Designing a nanobody against a Cryobacterium aldolase

A surface of strands and loops that mixes small greasy side chains with hydroxyl, amide and acidic groups poses a chemical problem: a binder must cover the nonpolar parts without stranding polar groups away from water. Here that surface belongs to ketohydroxyglutarate aldolase from Cryobacterium, or possibly one domain of it, and the binder is a 118-residue nanobody. All structures are computed, and every binding outcome is a prediction from a modeled interface, not a measurement.

Target sequence: MLNVSVVVDDGHADDLERVAERLRASGMAVDAVLGEVGIITGSVRPQDLAAVQEVEGVASVTADRTVRLEPPDSDIQ

Starting nanobody: QVQLQESGGGLVQPGGSLRLSCAASGSTSGILVIGWYRQVPGKERELVATIFSDGITRFADSARGRFTISRGNAKNTVYLQMNNLKPEDTAVYYCWSLELGRGLYETWGQGTQVTVSS

The two are predicted to dock like this:
């Protein structure tokens, strides 16, 4: 399971729950719907990530690693 | 974990410009979004602009077309460029970030005053 955050497109900002339902149907386990910011978070199997990216109302999907690295270097985001 | 330091507020005439800066430090690798809220005394904080980790930007209707948001080369500093300022933009501006790590975590800056007055 990959931890993911989904940015909802401006045109669907009033319909985040509908976008969340579409995401669940595409294989995403939805953990939080953050209506003010326009983010839906949760987890997805790697093989389902492409389907999640194509859901109506999704502007972008960011997948996060489950293991955090703690290097002392000057990482740039 | 994440610390936010704002700067750049001040007094400006209507039609003027200000650039706010927010420097993020600490464990910044999990940041999903950095942005700006503002608060007029007696009102709730209002989202102004955000920049997501993938570079997507969002703006409140009141800011759209007048403000821009960007990251510095290191991605740990976020700038809010505010142009054509109006008296209704007068508020305390807070840098804010949301991190996904061991959970969902918010961090707030201390706030910087922006006053638009002739």
């Amino acid at each position: 399971m990959l931890n993911v955050s989904v940015v909802v497109d401006d045109g669907h900002a009033d319909d985040l729950e509908r976008v969340a339902e579409r995401l669940r149907a595409s294989g995403m386990a939805v953990d939080a719907v953050l209506g003010e910011v326009g983010i839906i978070t949760g987890s997805v199997r790697p093989q389902d990530l492409a389907a999640v990216q194509e859901v109506e109302g999704v502007a972008s999907v960011t997948a996060d690693r489950t293991v955090r690295l703690e290097p002392p270097d000057s990482d740039i985001q | 974990q994440v610390q936010l330091q704002e700067s750049g507020g001040g007094l400006v005439q209507p039609g003027g410009s200000l650039r706010l800066s927010c420097a993020a430090s600490g464990s910044t690798s999990g940041i999903l979004v950095i942005g700006w809220y503002r608060q007029v005394p007696g009102k709730e904080r209002e989202l102004v602009a955000t920049i997501f980790s993938d570079g997507i930007t969002r703006f409140a209707d009141s800011a759209r077309g007048r403000f821009t948001i960007s990251r510095g080369n290191a991605k740990n500093t976020v700038y809010l460029q505010m142009n054509n300022l109006k008296p209704e933009d007068t508020a305390v501006y807070y840098c804010w970030s949301l991190e996904l790590g061991r959970g969902l975590y918010e961090t707030w800056g201390q706030g910087t005053q922006v006053t638009v007055s002739s």

Numbering is sequential along each chain, not by an antibody scheme. Each design is made from, and compared with, the best so far, called the parent. CDR1, CDR2 and CDR3 are the nanobody's variable loops.

Is V33S/R58S expected to increase the affinity of the binder for the target?

Prediction: No; a decrease is expected. Small polar serines replace the binder's nonpolar Val33 in CDR1 and positively charged Arg58 in CDR2. Neither this design nor the starting nanobody can be placed reliably on the target, so contacts offer no explanation. The starting sequence remains the parent.

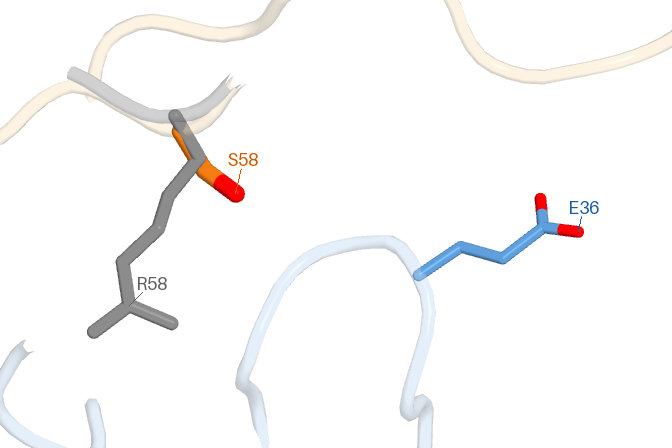
R58S near target Glu36, with the old binder laid onto the new pose, the old side chain in gray, the new in orange and the target in blue. The close-ups each come from a single predicted structure, whose polar contacts are dashed; a bond that most other predictions lack is treated as absent in the text.

Does F52Q help or harm binding?

Prediction: It harms binding. An aromatic ring in CDR2 gives way to a flexible polar amide. The loss of nonpolar surface may matter, but the binding arrangement is uncertain both before and after. The binder keeps Phe52.

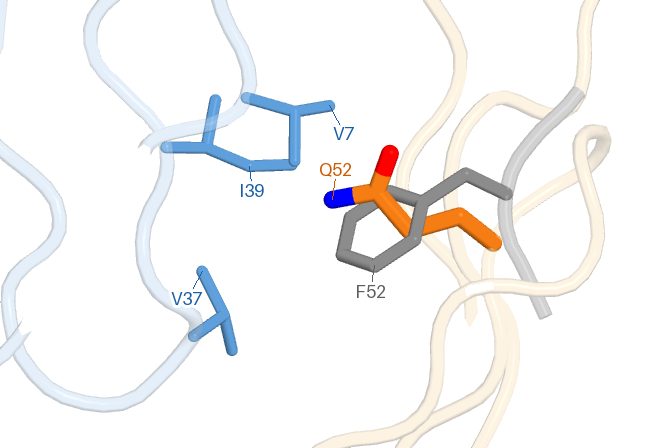
F52Q with target Val7, Val37 and Ile39.

What does L98M do to affinity for the target?

Prediction: It leaves affinity about the same. In CDR3, branched leucine becomes unbranched methionine, which is similarly sized and also nonpolar. There is still no dependable model of the complex to interpret, and the parent stays as it is.

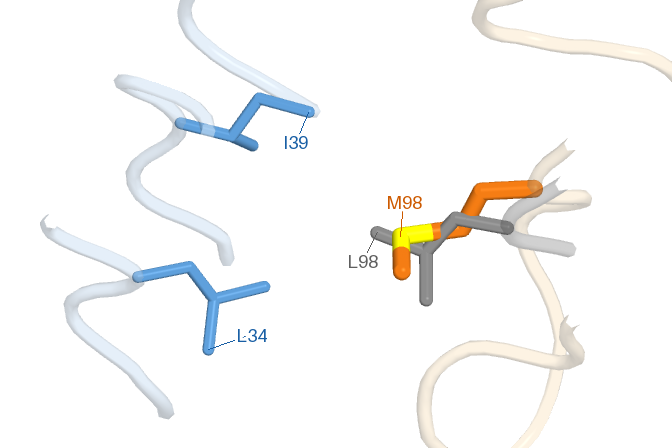
L98M with target Leu34 and Ile39.

Does L32I reduce binding to the target?

Prediction: No, it increases it. The nanobody now takes a well-defined position, with its Ile32 in CDR1 resting against Ser5 on a target strand. Isoleucine branches closer to the backbone than leucine does, which may suit the strand surface or steady the loop, although there are no trustworthy earlier contacts for comparison. L32I is carried forward.

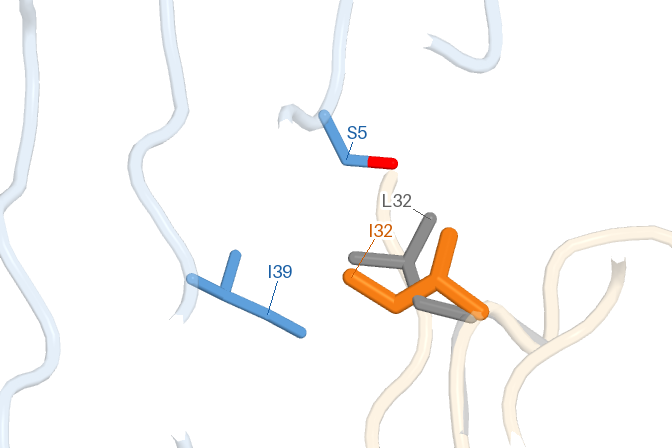
L32I with target Ser5 and Ile39, the old binder laid onto the new pose.

Does G101H improve complementarity at the interface?

Prediction: No, binding is essentially unchanged. The binder's Gly101 in CDR3 only grazes target Asn3, whereas His101 forms a backbone hydrogen bond to it. A new hydrogen bond need not bring a net gain, since its partners generally give up bonds to water. The change is not kept.

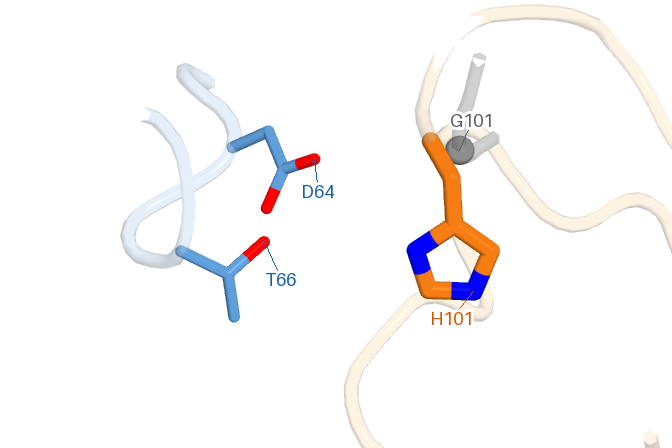
G101H with target Asp64 and Thr66.

If the E99Q/L100W design were made, would it lose grip on the target?

Prediction: No, its grip would tighten. Both changes lie in CDR3, where position 99 makes no lasting target contact as either glutamate or glutamine. The binder's Leu100 lies against target Asn3 and Val4, while Trp100 spans Asn3, Thr41 and Asp64. Elsewhere, binder Ile56 gains contact with target Val7, and binder Val33 loses its packing against target Ile39.

Tryptophan's broad, partly polar ring plausibly covers this rather polar patch better than leucine can. However, E99Q removes a negative charge at the same time, so the credit cannot be divided. Both changes join the parent.

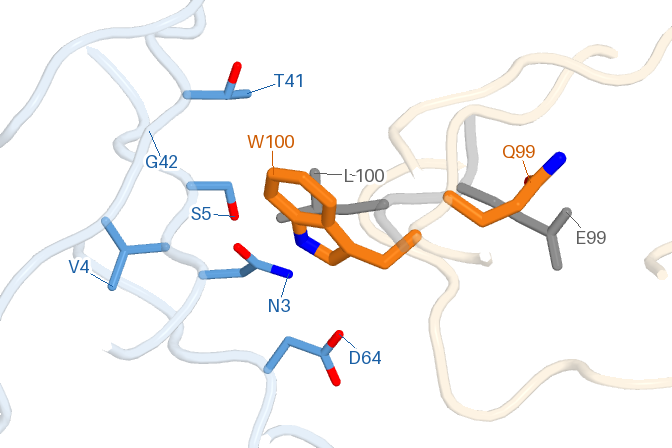
E99Q/L100W with target Asn3, Val4, Ser5, Thr41, Gly42 and Asp64.

Is D54Q expected to increase the affinity of the binder for the target?

Prediction: No; a decrease is expected. The binder's Asp54 in CDR2 hydrogen-bonds to target Ser60. Gln54 keeps that bond, presses against the serine and adds a hydrogen bond to target Thr62, so the contacts alone do not explain the decline. Perhaps a short, charged carboxylate is a better partner for the serine hydroxyl than a longer, neutral amide. Asp54 stays.

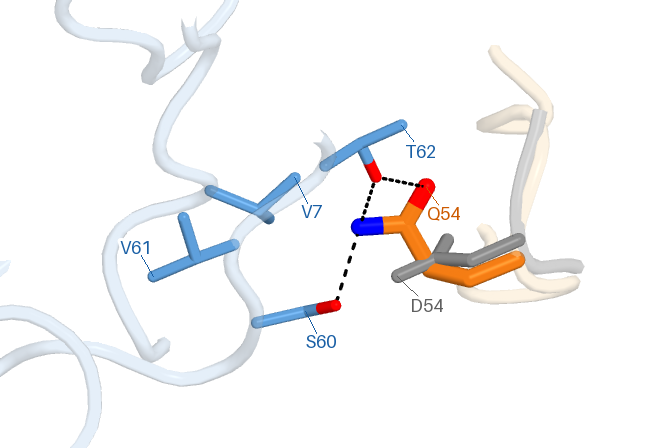
D54Q with target Val7, Ser60, Val61 and Thr62.

Put plainly, does I56H/W100T help or harm binding?

Prediction: It harms binding greatly. In the parent, Ile56 of CDR2 sits against target Val7 and Ala59, but the more polar His56 only brushes Val7. Binder Trp100 covers target Asn3, Thr41 and Asp64, while the much smaller Thr100 has no persistent contact. Binder Arg58 also stops packing against target Asp10 and gains a hydrogen bond to the backbone of target Val37, and binder Val33 regains target Ile39.

Losing packing in both loops probably outweighs those gains, though the cost of each change is unknown. Neither is kept.

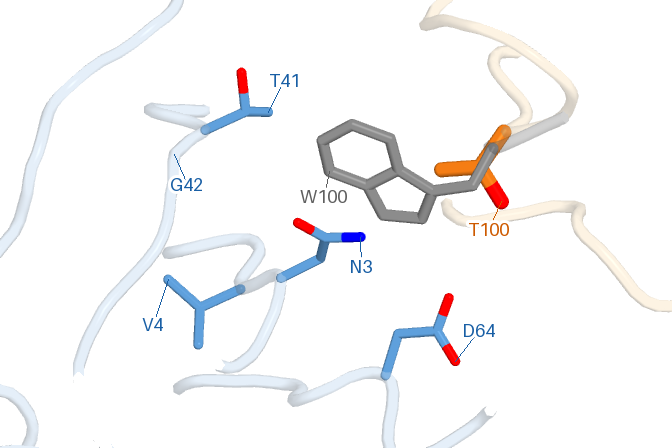
W100T with target Asn3, Val4, Thr41, Gly42 and Asp64.

What does Y105E do to affinity for the target?

Prediction: It raises affinity. Neither tyrosine nor glutamate at this CDR3 position stays in contact with the target, but binder Trp100 now also meets target Val4. The benefit may be indirect, perhaps through the way the loop sits once an aromatic ring is replaced by a charged group that favors water. The contacts do not establish a mechanism. Y105E is carried forward.

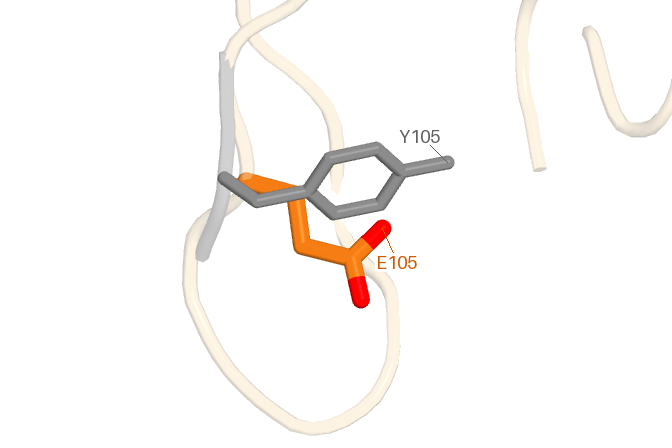
Y105E, with no target residue close enough to be drawn.

Does R58N/L104H reduce binding to the target?

Prediction: Yes, it reduces it sharply. The binder's Arg58 lies against target Asp10, forms a salt bridge with it and hydrogen-bonds to the backbone of target Val8. Short, neutral Asn58 makes only glancing contact with target Asp10 and Val37. In CDR3, Leu104 rests on target Thr41, whereas His104 meets target Leu34 instead. Binder Leu98 also settles against Leu34, and binder Ile32 loses its contact with target Ser5.

The missing salt bridge and backbone bond are a likely cost, but L104H may contribute too. The parent is unchanged.

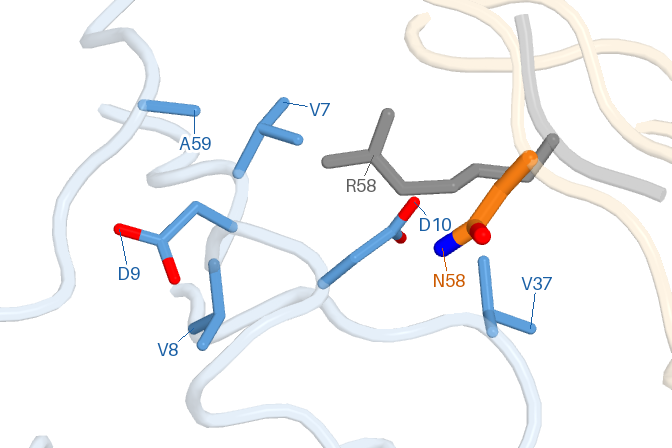
R58N with target Val7, Val8, Asp9, Asp10, Val37 and Ala59.

Does L98K/L104V improve complementarity at the interface?

Prediction: No, binding worsens. The binder's Leu98 lightly touches target Leu34 and Ile39, and Lys98 leans more fully on Leu34. Binder Val104 preserves leucine's contact with target Thr41, but binder Trp100 loses its own contact there. A charge beside nonpolar residues could be costly, as could the disturbance to the tryptophan, and this pair cannot separate the causes. Both leucines stay.

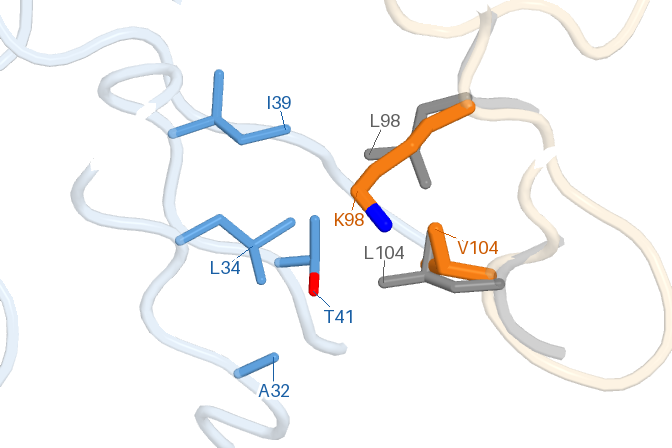
L98K/L104V with target Ala32, Leu34, Ile39 and Thr41.

If the V33I design were made, would it lose grip on the target?

Prediction: Yes, its grip would loosen a great deal. The binder's Val33 scarcely reaches target Val37, while Ile33 fits against both Val37 and Ile39. Binder Leu47, in the framework, also gains contact with Val37, but binder Phe52 loses it. One extra methylene group seems to crowd this nonpolar patch and compete with the aromatic ring, so added contact at one position can accompany a poorer overall fit. Val33 stays.

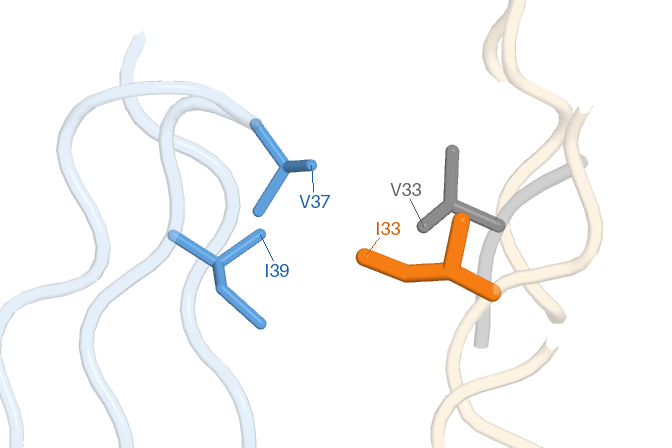
V33I with target Val37 and Ile39.

Is R58K expected to increase the affinity of the binder for the target?

Prediction: No; little or no change is expected. Like arginine, the binder's Lys58 forms a salt bridge with target Asp10 and a hydrogen bond to the backbone of target Val8, although it lacks arginine's packing against Asp10. This suggests that reach and positive charge matter more here than the shape of the charged group. With no gain, the parent keeps Arg58.

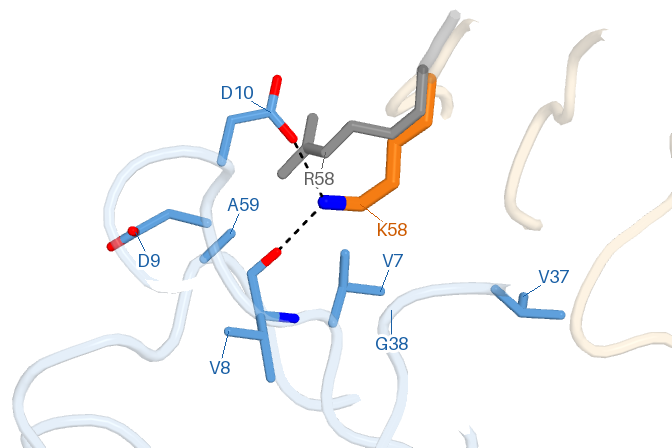
R58K with target Val7, Val8, Asp9, Asp10, Val37, Gly38 and Ala59.

Does D54N help or harm binding?

Prediction: It harms binding. The binder's Asn54 is nearly the same size as Asp54 and still hydrogen-bonds to target Ser60. Since asparagine and glutamine both fall short, extra length cannot be the whole explanation, and the loss they share is the negative charge. The carboxylate may accept a stronger hydrogen bond or help shape CDR2, though the contacts cannot confirm either idea. Asp54 is retained.

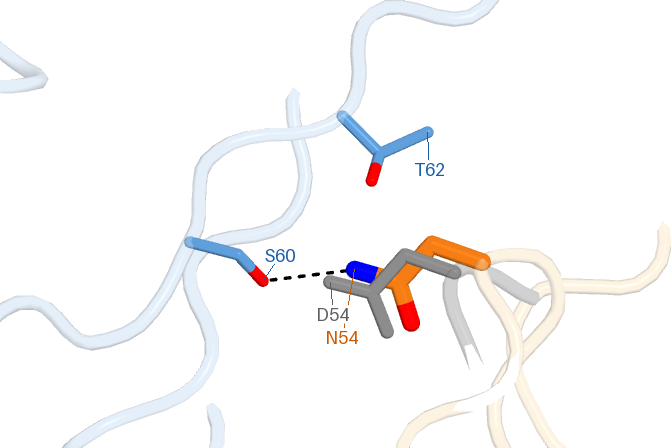
D54N with target Ser60 and Thr62.

What does V33L/W100K do to affinity for the target?

Prediction: It reduces affinity severely. In the parent, Val33 just touches target Val37, and Trp100 spreads over target Asn3, Val4, Thr41 and Asp64. The new design has no reliable placement, so its contacts cannot be read. It enlarges binder position 33, as V33I does, and trades a broad ring for a flexible charged chain. Either or both could be responsible, and neither is kept.

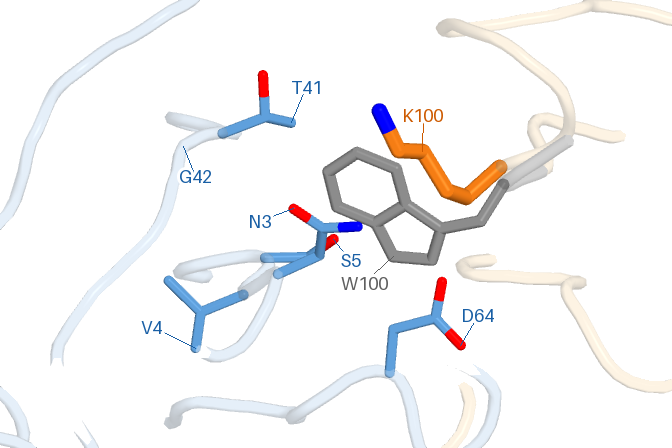
W100K with target Asn3, Val4, Ser5, Thr41, Gly42 and Asp64.

Does R58V/L98F reduce binding to the target?

Prediction: Yes, by a large margin. The position of the nanobody on the target again becomes uncertain. Valine has neither the charge nor the side-chain donors that binder Arg58 offers to target Asp10 and the Val8 backbone. Phenylalanine adds bulk where binder Leu98 skims target Leu34 and Ile39. Lost polar bonds and crowding are both plausible causes, and the parent stands.

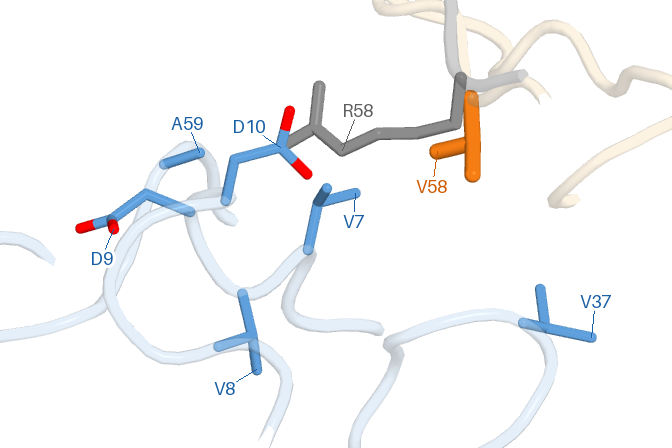
R58V with target Val7, Val8, Asp9, Asp10, Val37 and Ala59, the variant laid onto the earlier design's pose.

The best design overall is L32I/E99Q/L100W/Y105E. It is predicted to bind far better than the starting nanobody, and its interface is modeled with confidence.

Final sequence: QVQLQESGGGLVQPGGSLRLSCAASGSTSGIIVIGWYRQVPGKERELVATIFSDGITRFADSARGRFTISRGNAKNTVYLQMNNLKPEDTAVYYCWSLQWGRGLEETWGQGTQVTVSS

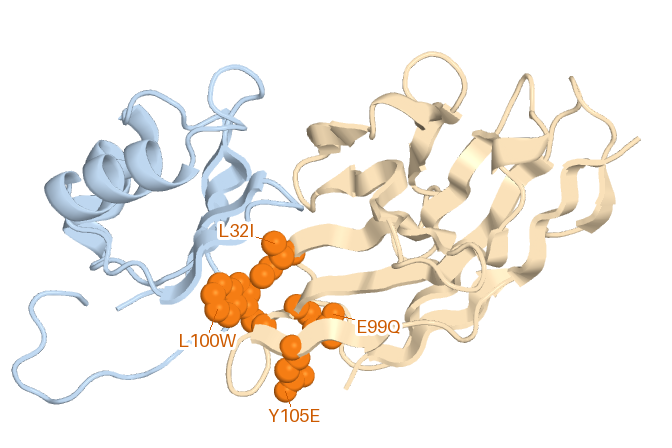
The whole final complex, with the target in pale blue, the binder in pale orange and the side chains that differ from the start as orange spheres.

Against this target, the predictions favor a closely fitted nonpolar patch supported by polar bonds. Binder Phe52 lays an aromatic ring over target Val7, Val37 and Ile39, helped by binder Ile56 on Val7 and binder Trp96 on Val37. Isoleucine is preferred to leucine at binder position 32, against target Ser5. In CDR3, the best design uses the broad ring of Trp100 to cover target Asn3, Val4, Thr41 and Asp64, with binder Leu104 also on Thr41.

Among polar groups, the predictions favor aspartate at binder position 54, facing target Ser60, and a long positive side chain at binder position 58, either arginine or lysine, for target Asp10 and the Val8 backbone. The nanobody's framework residues Tyr37 and Leu47 both meet target Glu36, the tyrosine with a hydrogen bond, though no design tests them. Glutamate is preferred to tyrosine at binder position 105 despite having no steady contact.

The clearest predicted changes to avoid in the binder are enlarging Val33 to isoleucine, replacing Asp54 with a neutral amide and exchanging Phe52 for glutamine. Designs that shorten and neutralize Arg58, or replace Ile56, Trp100 or Leu104, also fare worse in the models, but that evidence comes only from paired changes.